Nanobody design against soluble cytochrome b562

The target is soluble cytochrome b562: MKRLSSALLPLLAVLLTAPATARDLSEDMDMIAANYSAVLHADNPDTLKQALADMHAAAKDAREATPPKLRGQAPDSPQMQDYRRGIDTLLGQIEQAQTRVDHGDVQGAKQIAGHFKQTRDENHAKFR

The starting nanobody, numbered sequentially along the chain rather than by an antibody scheme: QVQLQESGGGLVQAGGSLRLSCAASGSTISRYVTGWYRQAPGKEREFVAAITRRGGTKYADSVKGRFTISRDNAKNTVYLQMNSLKPEDTAVYYCAVFSWDSPDYDYWGQGTQVTVSS

Co-folded model of the target and the binder:
């Protein structure tokens, strides 16, 4: 019985490899921007928690993307590692703000959010 | 460089609907992330909804399922369709755009009043 031959699986994988869905870094960055705006304009802990969680999710998604300037680099290249370090800095700051709002400190969380823009600006070329 | 003009506000009974428009001039609105914000008397401005350059959307939890943000590129306009309006939706509504290339720039409209009566 040769009906489960490997020829069916490899051929289907090849024929069904639609172009690998490149992670859409532009969309991730737009979602980071939208959620950053929501963080700045949150007026209560629940709204702020939601905005920070959404921003965190978008930044995690961006971490796994490849910036256009780095296409062709190995996934573990020094440039890709540097890109991920920049995102990890932002993620760390978001997590610090999440800790503040979890303790009811909306103003402390917003103060930390004031640094998000500087972190993004310092890593701007890497995000694009 | 881009100027925004909101319109479509007014007085409406609870349960009613309104559509706000954010018409852009001086630049193409689809080059920006566009957001809607609102400010009720005595409160800080709060986020309502946003649309990305590719049409992805985000909503505040308080408006999910009732409000829909959309964009018409031919009219260079972003809309906020507001259904099932409640008195707590009463606010001045602002649109704003963000340039990803210039994250320090926000462009804001003048605002349009929405009043929802019981």

All structures and effects on binding described here are computed predictions, not measurements.

1. After p.Arg53Leu, the binder shows a large predicted loss in affinity relative to the reference, the best design so far and for now the starting one. Arg53, in CDR2, hydrogen-bonds to target Ser26 and holds target Asp30 through packing, a salt bridge and a backbone hydrogen bond. Leucine offers neither charge nor a polar tip, which probably explains why the variant finds no reliable pose.

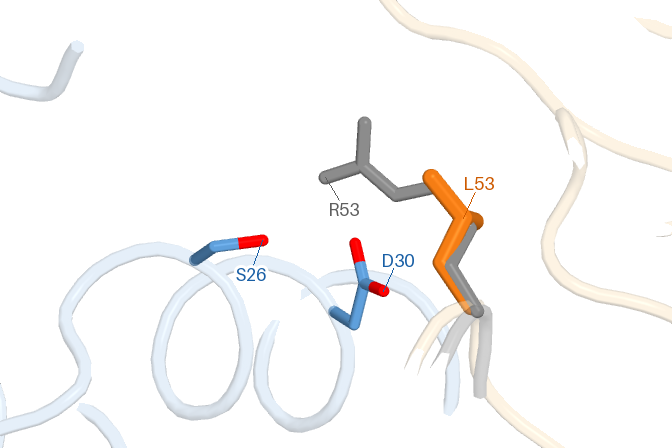
p.Arg53Leu overlaid on the reference pose near target Ser26 and Asp30, with the old side chain gray, the new one orange and target residues blue. Throughout, dashed lines are the polar contacts of just the one model drawn; only those that persist from model to model count as bonds in the text.

2. Let's talk about p.Thr52Lys. It is predicted to hurt binding. Thr52, also in CDR2, hydrogen-bonds to target Glu27 and nestles against Glu27, Asp30 and Met31. Lysine might seem suited to these acids, but it keeps only the packing on Glu27. The binder shifts, and its framework Tyr37 lets go of target Ser37 and His41. I suspect the long side chain does not fit.

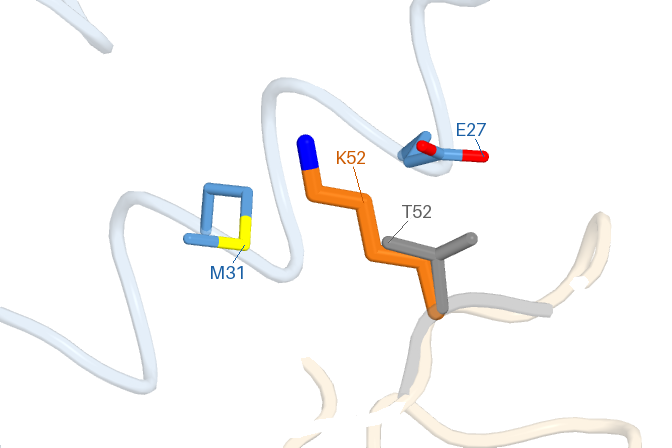
p.Thr52Lys near target Glu27 and Met31, with the old binder overlaid on the new pose.

3. According to the prediction, the p.Val33Asn + p.Thr52Lys variant binds far worse than the reference. Val33, in CDR1, normally rests against target Asp30, as Thr52 does, and with both replaced no convincing pose emerges. Lys52 alone was less damaging, so the polar asparagine seems to add harm, at least in this combination.

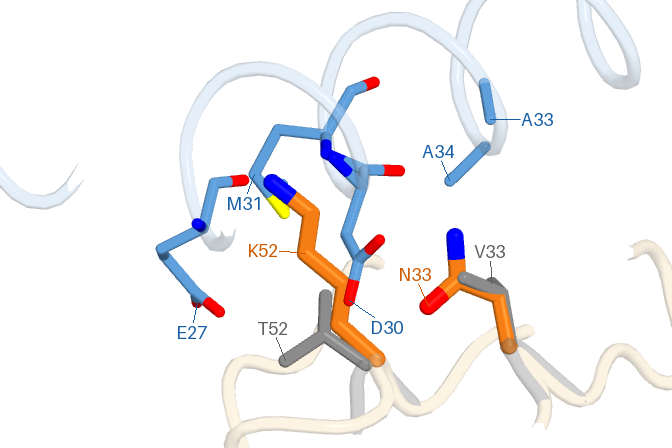
p.Val33Asn + p.Thr52Lys overlaid on the reference pose near target Glu27, Asp30, Met31, Ala33 and Ala34.

4. Judged against the reference, the p.Thr52Asn + p.Asp101Met variant's predicted hold is much looser. The model cannot place it with confidence. Asp101, in CDR3, only grazes target His124 and Arg128, whereas Thr52 is closely engaged, so I suspect position 52, though the two effects cannot be separated.

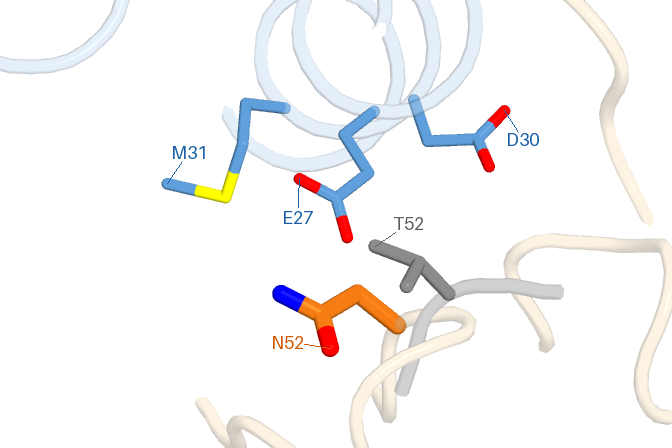
p.Thr52Asn with target Glu27, Asp30 and Met31.

5. The model suggests that p.Arg53Tyr leaves affinity far lower than before. Tyrosine can donate a hydrogen bond, but it cannot replace arginine's salt bridge to target Asp30, and again there is no dependable pose. Together with the leucine result, this points to a need for positive charge.

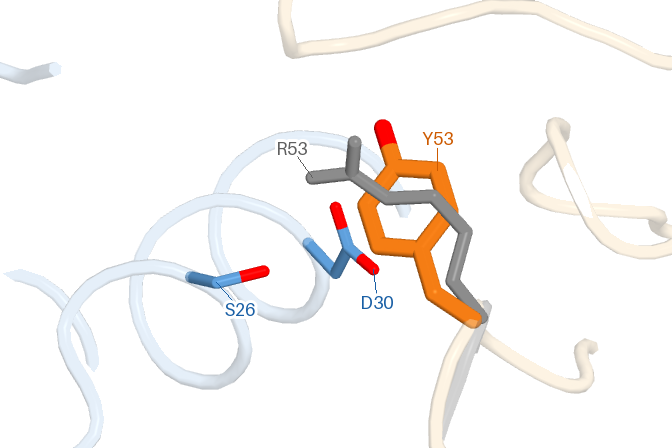
p.Arg53Tyr overlaid on the reference pose near target Ser26 and Asp30.

6. Carrying p.Thr52His, the nanobody is predicted to be a much weaker binder than the reference. It has no well-defined pose. A rigid ring is probably too bulky for the spot that threonine fills against target Glu27, Asp30 and Met31.

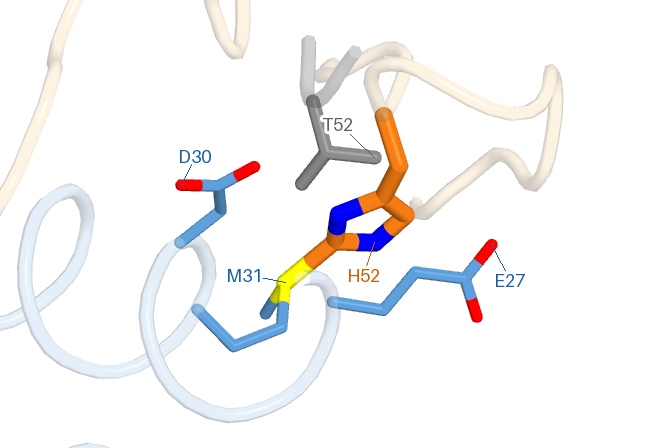
p.Thr52His with target Glu27, Asp30 and Met31.

7. After p.Arg53Lys + p.Phe98Leu, the binder shows rough parity with the reference in predicted affinity. Lys53 keeps all of arginine's interactions with target Asp30, salt bridge included, but drops the hydrogen bond to Ser26. In CDR3, Leu98 lies against target Ala33 where phenylalanine met Ser37, and binder Trp100 loses touch with target Met29. Keeping the charge appears to preserve the pose, but the design is not carried forward.

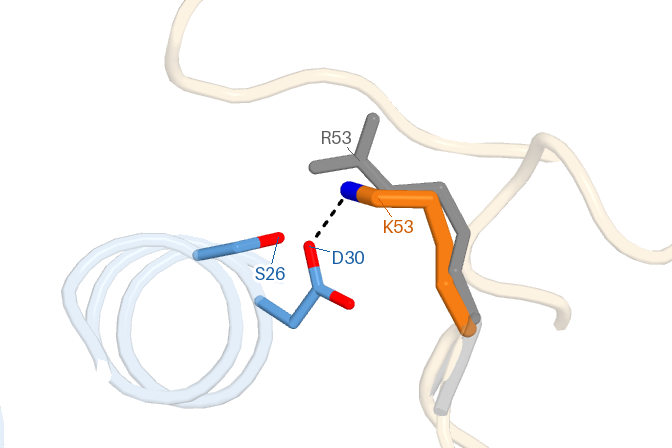
p.Arg53Lys with target Ser26 and Asp30.

8. Next comes p.Val33Arg + p.Pro103Met. It is predicted to hurt binding badly. Val33 sits against target Asp30, while Pro103, in CDR3, only brushes target Lys117. Arginine could crowd the interface, or removing proline could loosen the loop; without a trustworthy pose or separate replacements, I cannot say which.

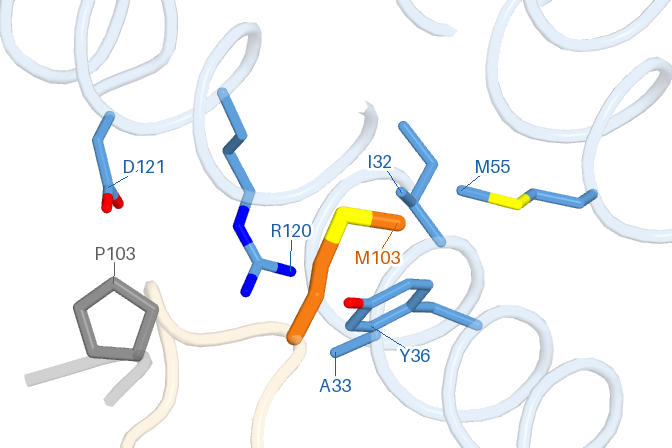
p.Pro103Met overlaid on the reference pose near target Ile32, Ala33, Tyr36, Met55, Arg120 and Asp121.

9. According to the prediction, the p.Gly56Ala + p.Thr57Arg variant binds worse than the reference. Both CDR2 positions are peripheral: Ala56 skims target Glu27 and Met31, and Arg57 gives up threonine's faint contact with Met31 without finding a steady partner. The cost may be indirect, since binder Arg53 loses its bond to target Ser26 and binder Arg54 moves its packing from target Asp24 to Glu27.

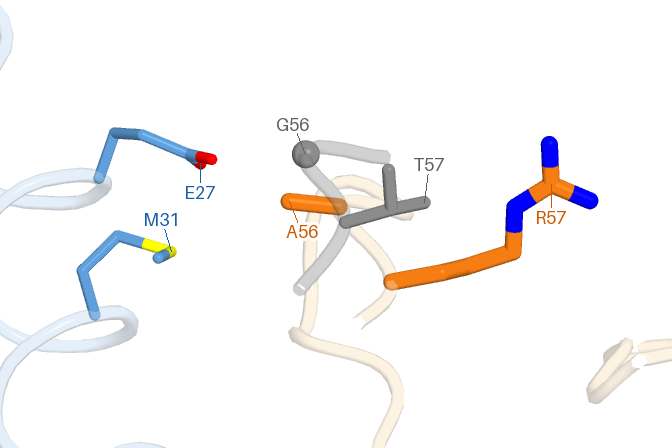
p.Gly56Ala + p.Thr57Arg with target Glu27 and Met31.

10. Judged against the reference, the p.Val33Phe + p.Gly56Ala variant's modelled hold is neither firmer nor looser. Phe33 extends valine's contact with target Asp30 to Met31 and Ala34, while Ala56 has no lasting contact. Binder Pro103 gains a backbone hydrogen bond with target Arg120, but binder Tyr37 releases target Ser37 and His41. Gains and losses seem to cancel, and the reference stands.

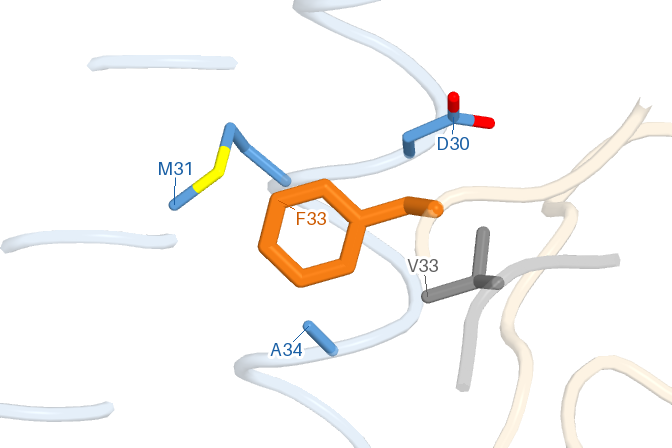
p.Val33Phe with target Asp30, Met31 and Ala34.

11. The model suggests that p.Phe98Leu leaves affinity higher than before. As in design 7, the contact moves from target Ser37 to Ala33, and a smaller aliphatic side chain may sit more comfortably against this helix. Since the pair in design 7 only broke even, Lys53 probably cost what Leu98 gained. This design becomes the reference.

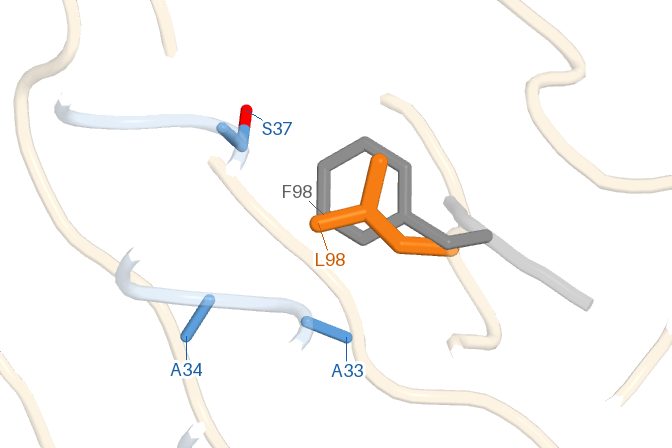
p.Phe98Leu with target Ala33, Ala34 and Ser37.

12. Carrying p.Arg54Glu, the nanobody is expected to be a weaker binder than the reference. Arg54 now lies against target Arg23, a like charge, so reversal looks attractive. Yet Glu54 makes no salt bridge there and only grazes target Glu27 and Asp30. The wider patch is acidic and probably repels it.

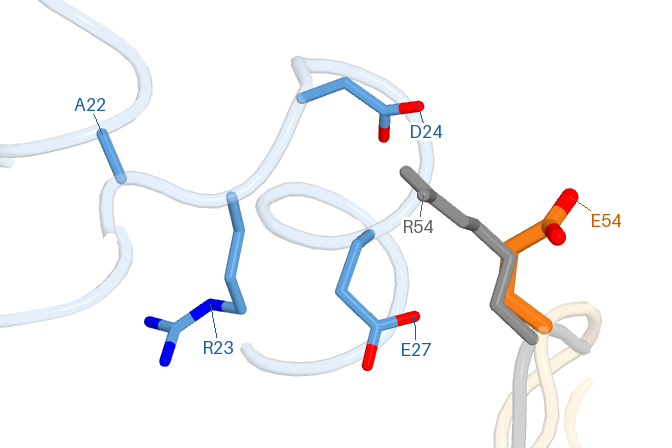
p.Arg54Glu with target Ala22, Arg23, Asp24 and Glu27.

13. After p.Arg54Pro, the binder shows a large loss in predicted affinity relative to the reference. Proline touches target Glu27 instead of Arg23, and two hydrogen bonds disappear: binder Arg53 to target Ser26, and the backbone bond between binder Ser102 and target Arg120. Besides removing the charge, proline may strain the CDR2 turn.

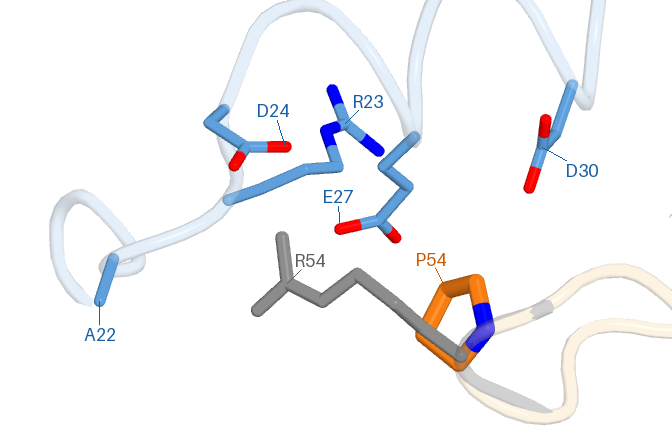
p.Arg54Pro with target Ala22, Arg23, Asp24, Glu27 and Asp30.

14. Let's talk about p.Thr52Asn + p.Ser102Asp. It is predicted to hurt binding severely. No credible pose remains to preserve Thr52's bond to target Glu27 or Ser102's backbone bond with target Arg120. Asn52 is shared with design 4, making it the likelier cause, although it is never tested alone.

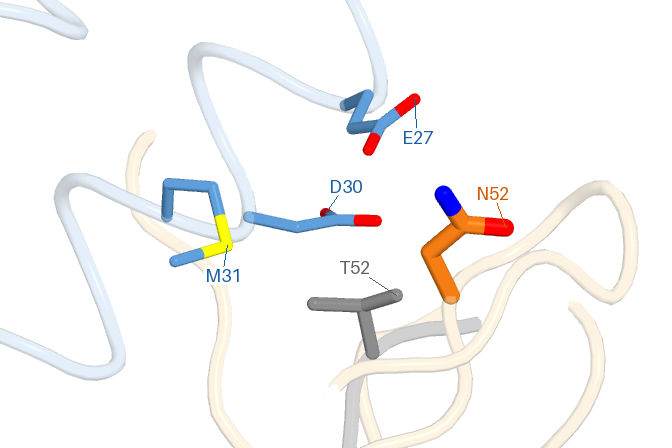
p.Thr52Asn beside target Glu27, Asp30 and Met31.

15. According to the prediction, the p.Leu98Ile variant binds about as well as the reference. Isoleucine meets target Ser37 instead of Ala33, and binder Arg45 loses contact with target His41. Phenylalanine also met Ser37, so the contact partner does not explain leucine's earlier gain; side-chain size may matter more. Leu98 stays.

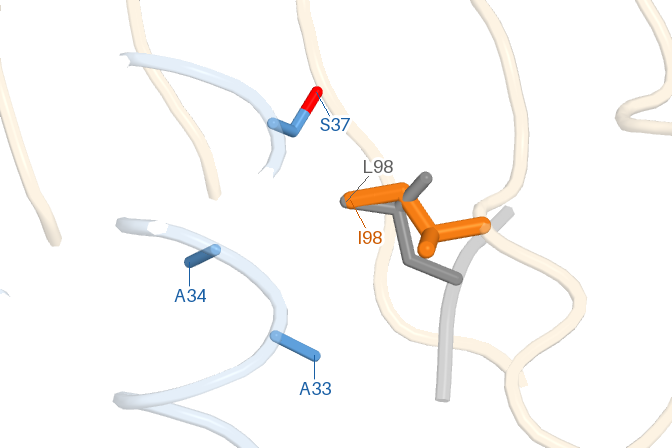
p.Leu98Ile with target Ala33, Ala34 and Ser37.

16. Judged against the reference, the p.Lys58Ile variant's predicted hold is firmer. Lys58, in CDR2, hydrogen-bonds to target Asn35 and forms a salt bridge with target Asp54. Isoleucine gives up both but packs against Met31, Ala34 and Asn35, and binder Phe47 gains contact with target His41. Covering this partly nonpolar helix face apparently outweighs the polar losses, which include binder Glu44's salt bridge to target Lys110. This becomes the reference.

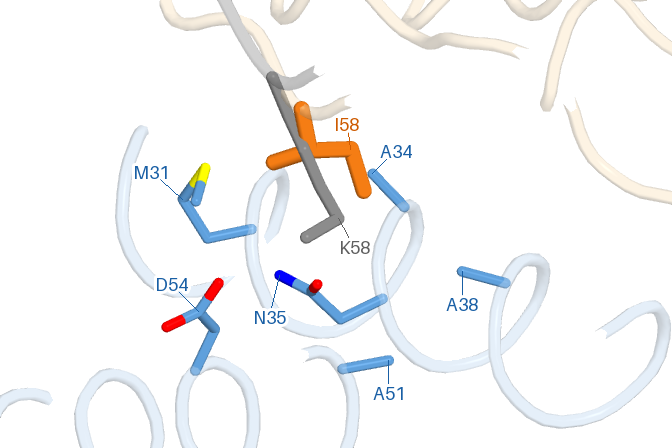
p.Lys58Ile with target Met31, Ala34, Asn35, Ala38, Ala51 and Asp54.

17. The model suggests that p.Ser102Thr + p.Pro103Thr leaves affinity higher than before. Thr102 just reaches target Asp30, where serine had no steady contact. Thr103 only skims target Arg120, losing proline's backbone hydrogen bond, and binder Arg53 loses its bond to target Ser26. These contacts do not explain the gain; a better CDR3 shape is possible, but neither replacement can be credited alone. Both are kept.

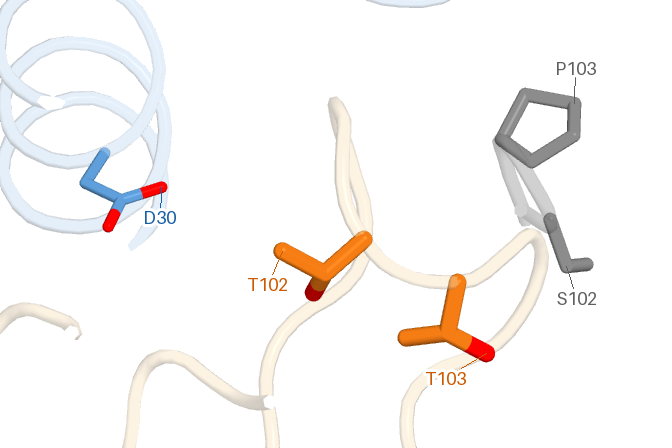
p.Ser102Thr + p.Pro103Thr near target Asp30, with the old binder overlaid on the new pose.

The best design overall carries p.Lys58Ile + p.Phe98Leu + p.Ser102Thr + p.Pro103Thr and is predicted, with a confidently modelled interface, to bind far better than the start: QVQLQESGGGLVQAGGSLRLSCAASGSTISRYVTGWYRQAPGKEREFVAAITRRGGTIYADSVKGRFTISRDNAKNTVYLQMNSLKPEDTAVYYCAVLSWDTTDYDYWGQGTQVTVSS

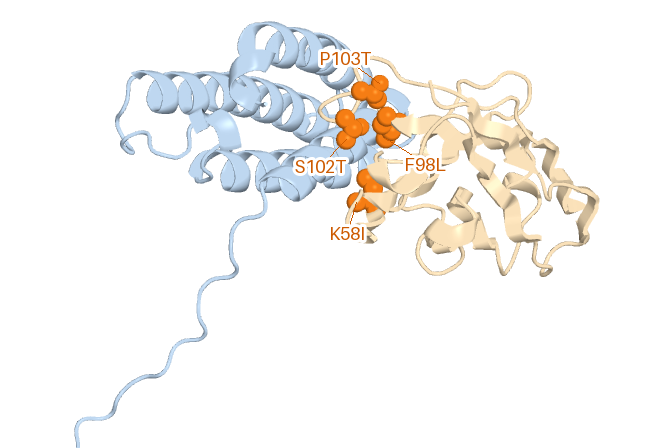
The final complex, with the target pale blue, the binder pale orange and side chains that differ from the start as orange spheres.

The predictions favor a binder that anchors CDR2 on the target's acidic patch. That means a small threonine at 52 bonding to target Glu27, a positive residue at 53, preferably arginine, pairing with target Asp30, and arginine at 54, which pairs with target Asp24 in the final model. The bond to target Ser26 appears dispensable.

Further along the target helix, they favor medium aliphatic side chains: isoleucine at 58 over Met31, Ala34 and Asn35, and leucine or isoleucine at 98 near Ala33 and Ser37. Position 33 accepts valine or, alongside Ala56, phenylalanine, and threonines at 102 and 103 are favored as a pair. Binder Trp100 ends up among target Ile32, Tyr36, Met55, Leu90 and Phe116, while binder Tyr37 and Phe47 meet target His41; these aromatics look important but are never varied.

The predictions argue against larger side chains at 52, uncharged ones at 53, and glutamate or proline at 54. Asparagine or arginine at 33 and arginine at 57 are also suspect, though tested only in combination.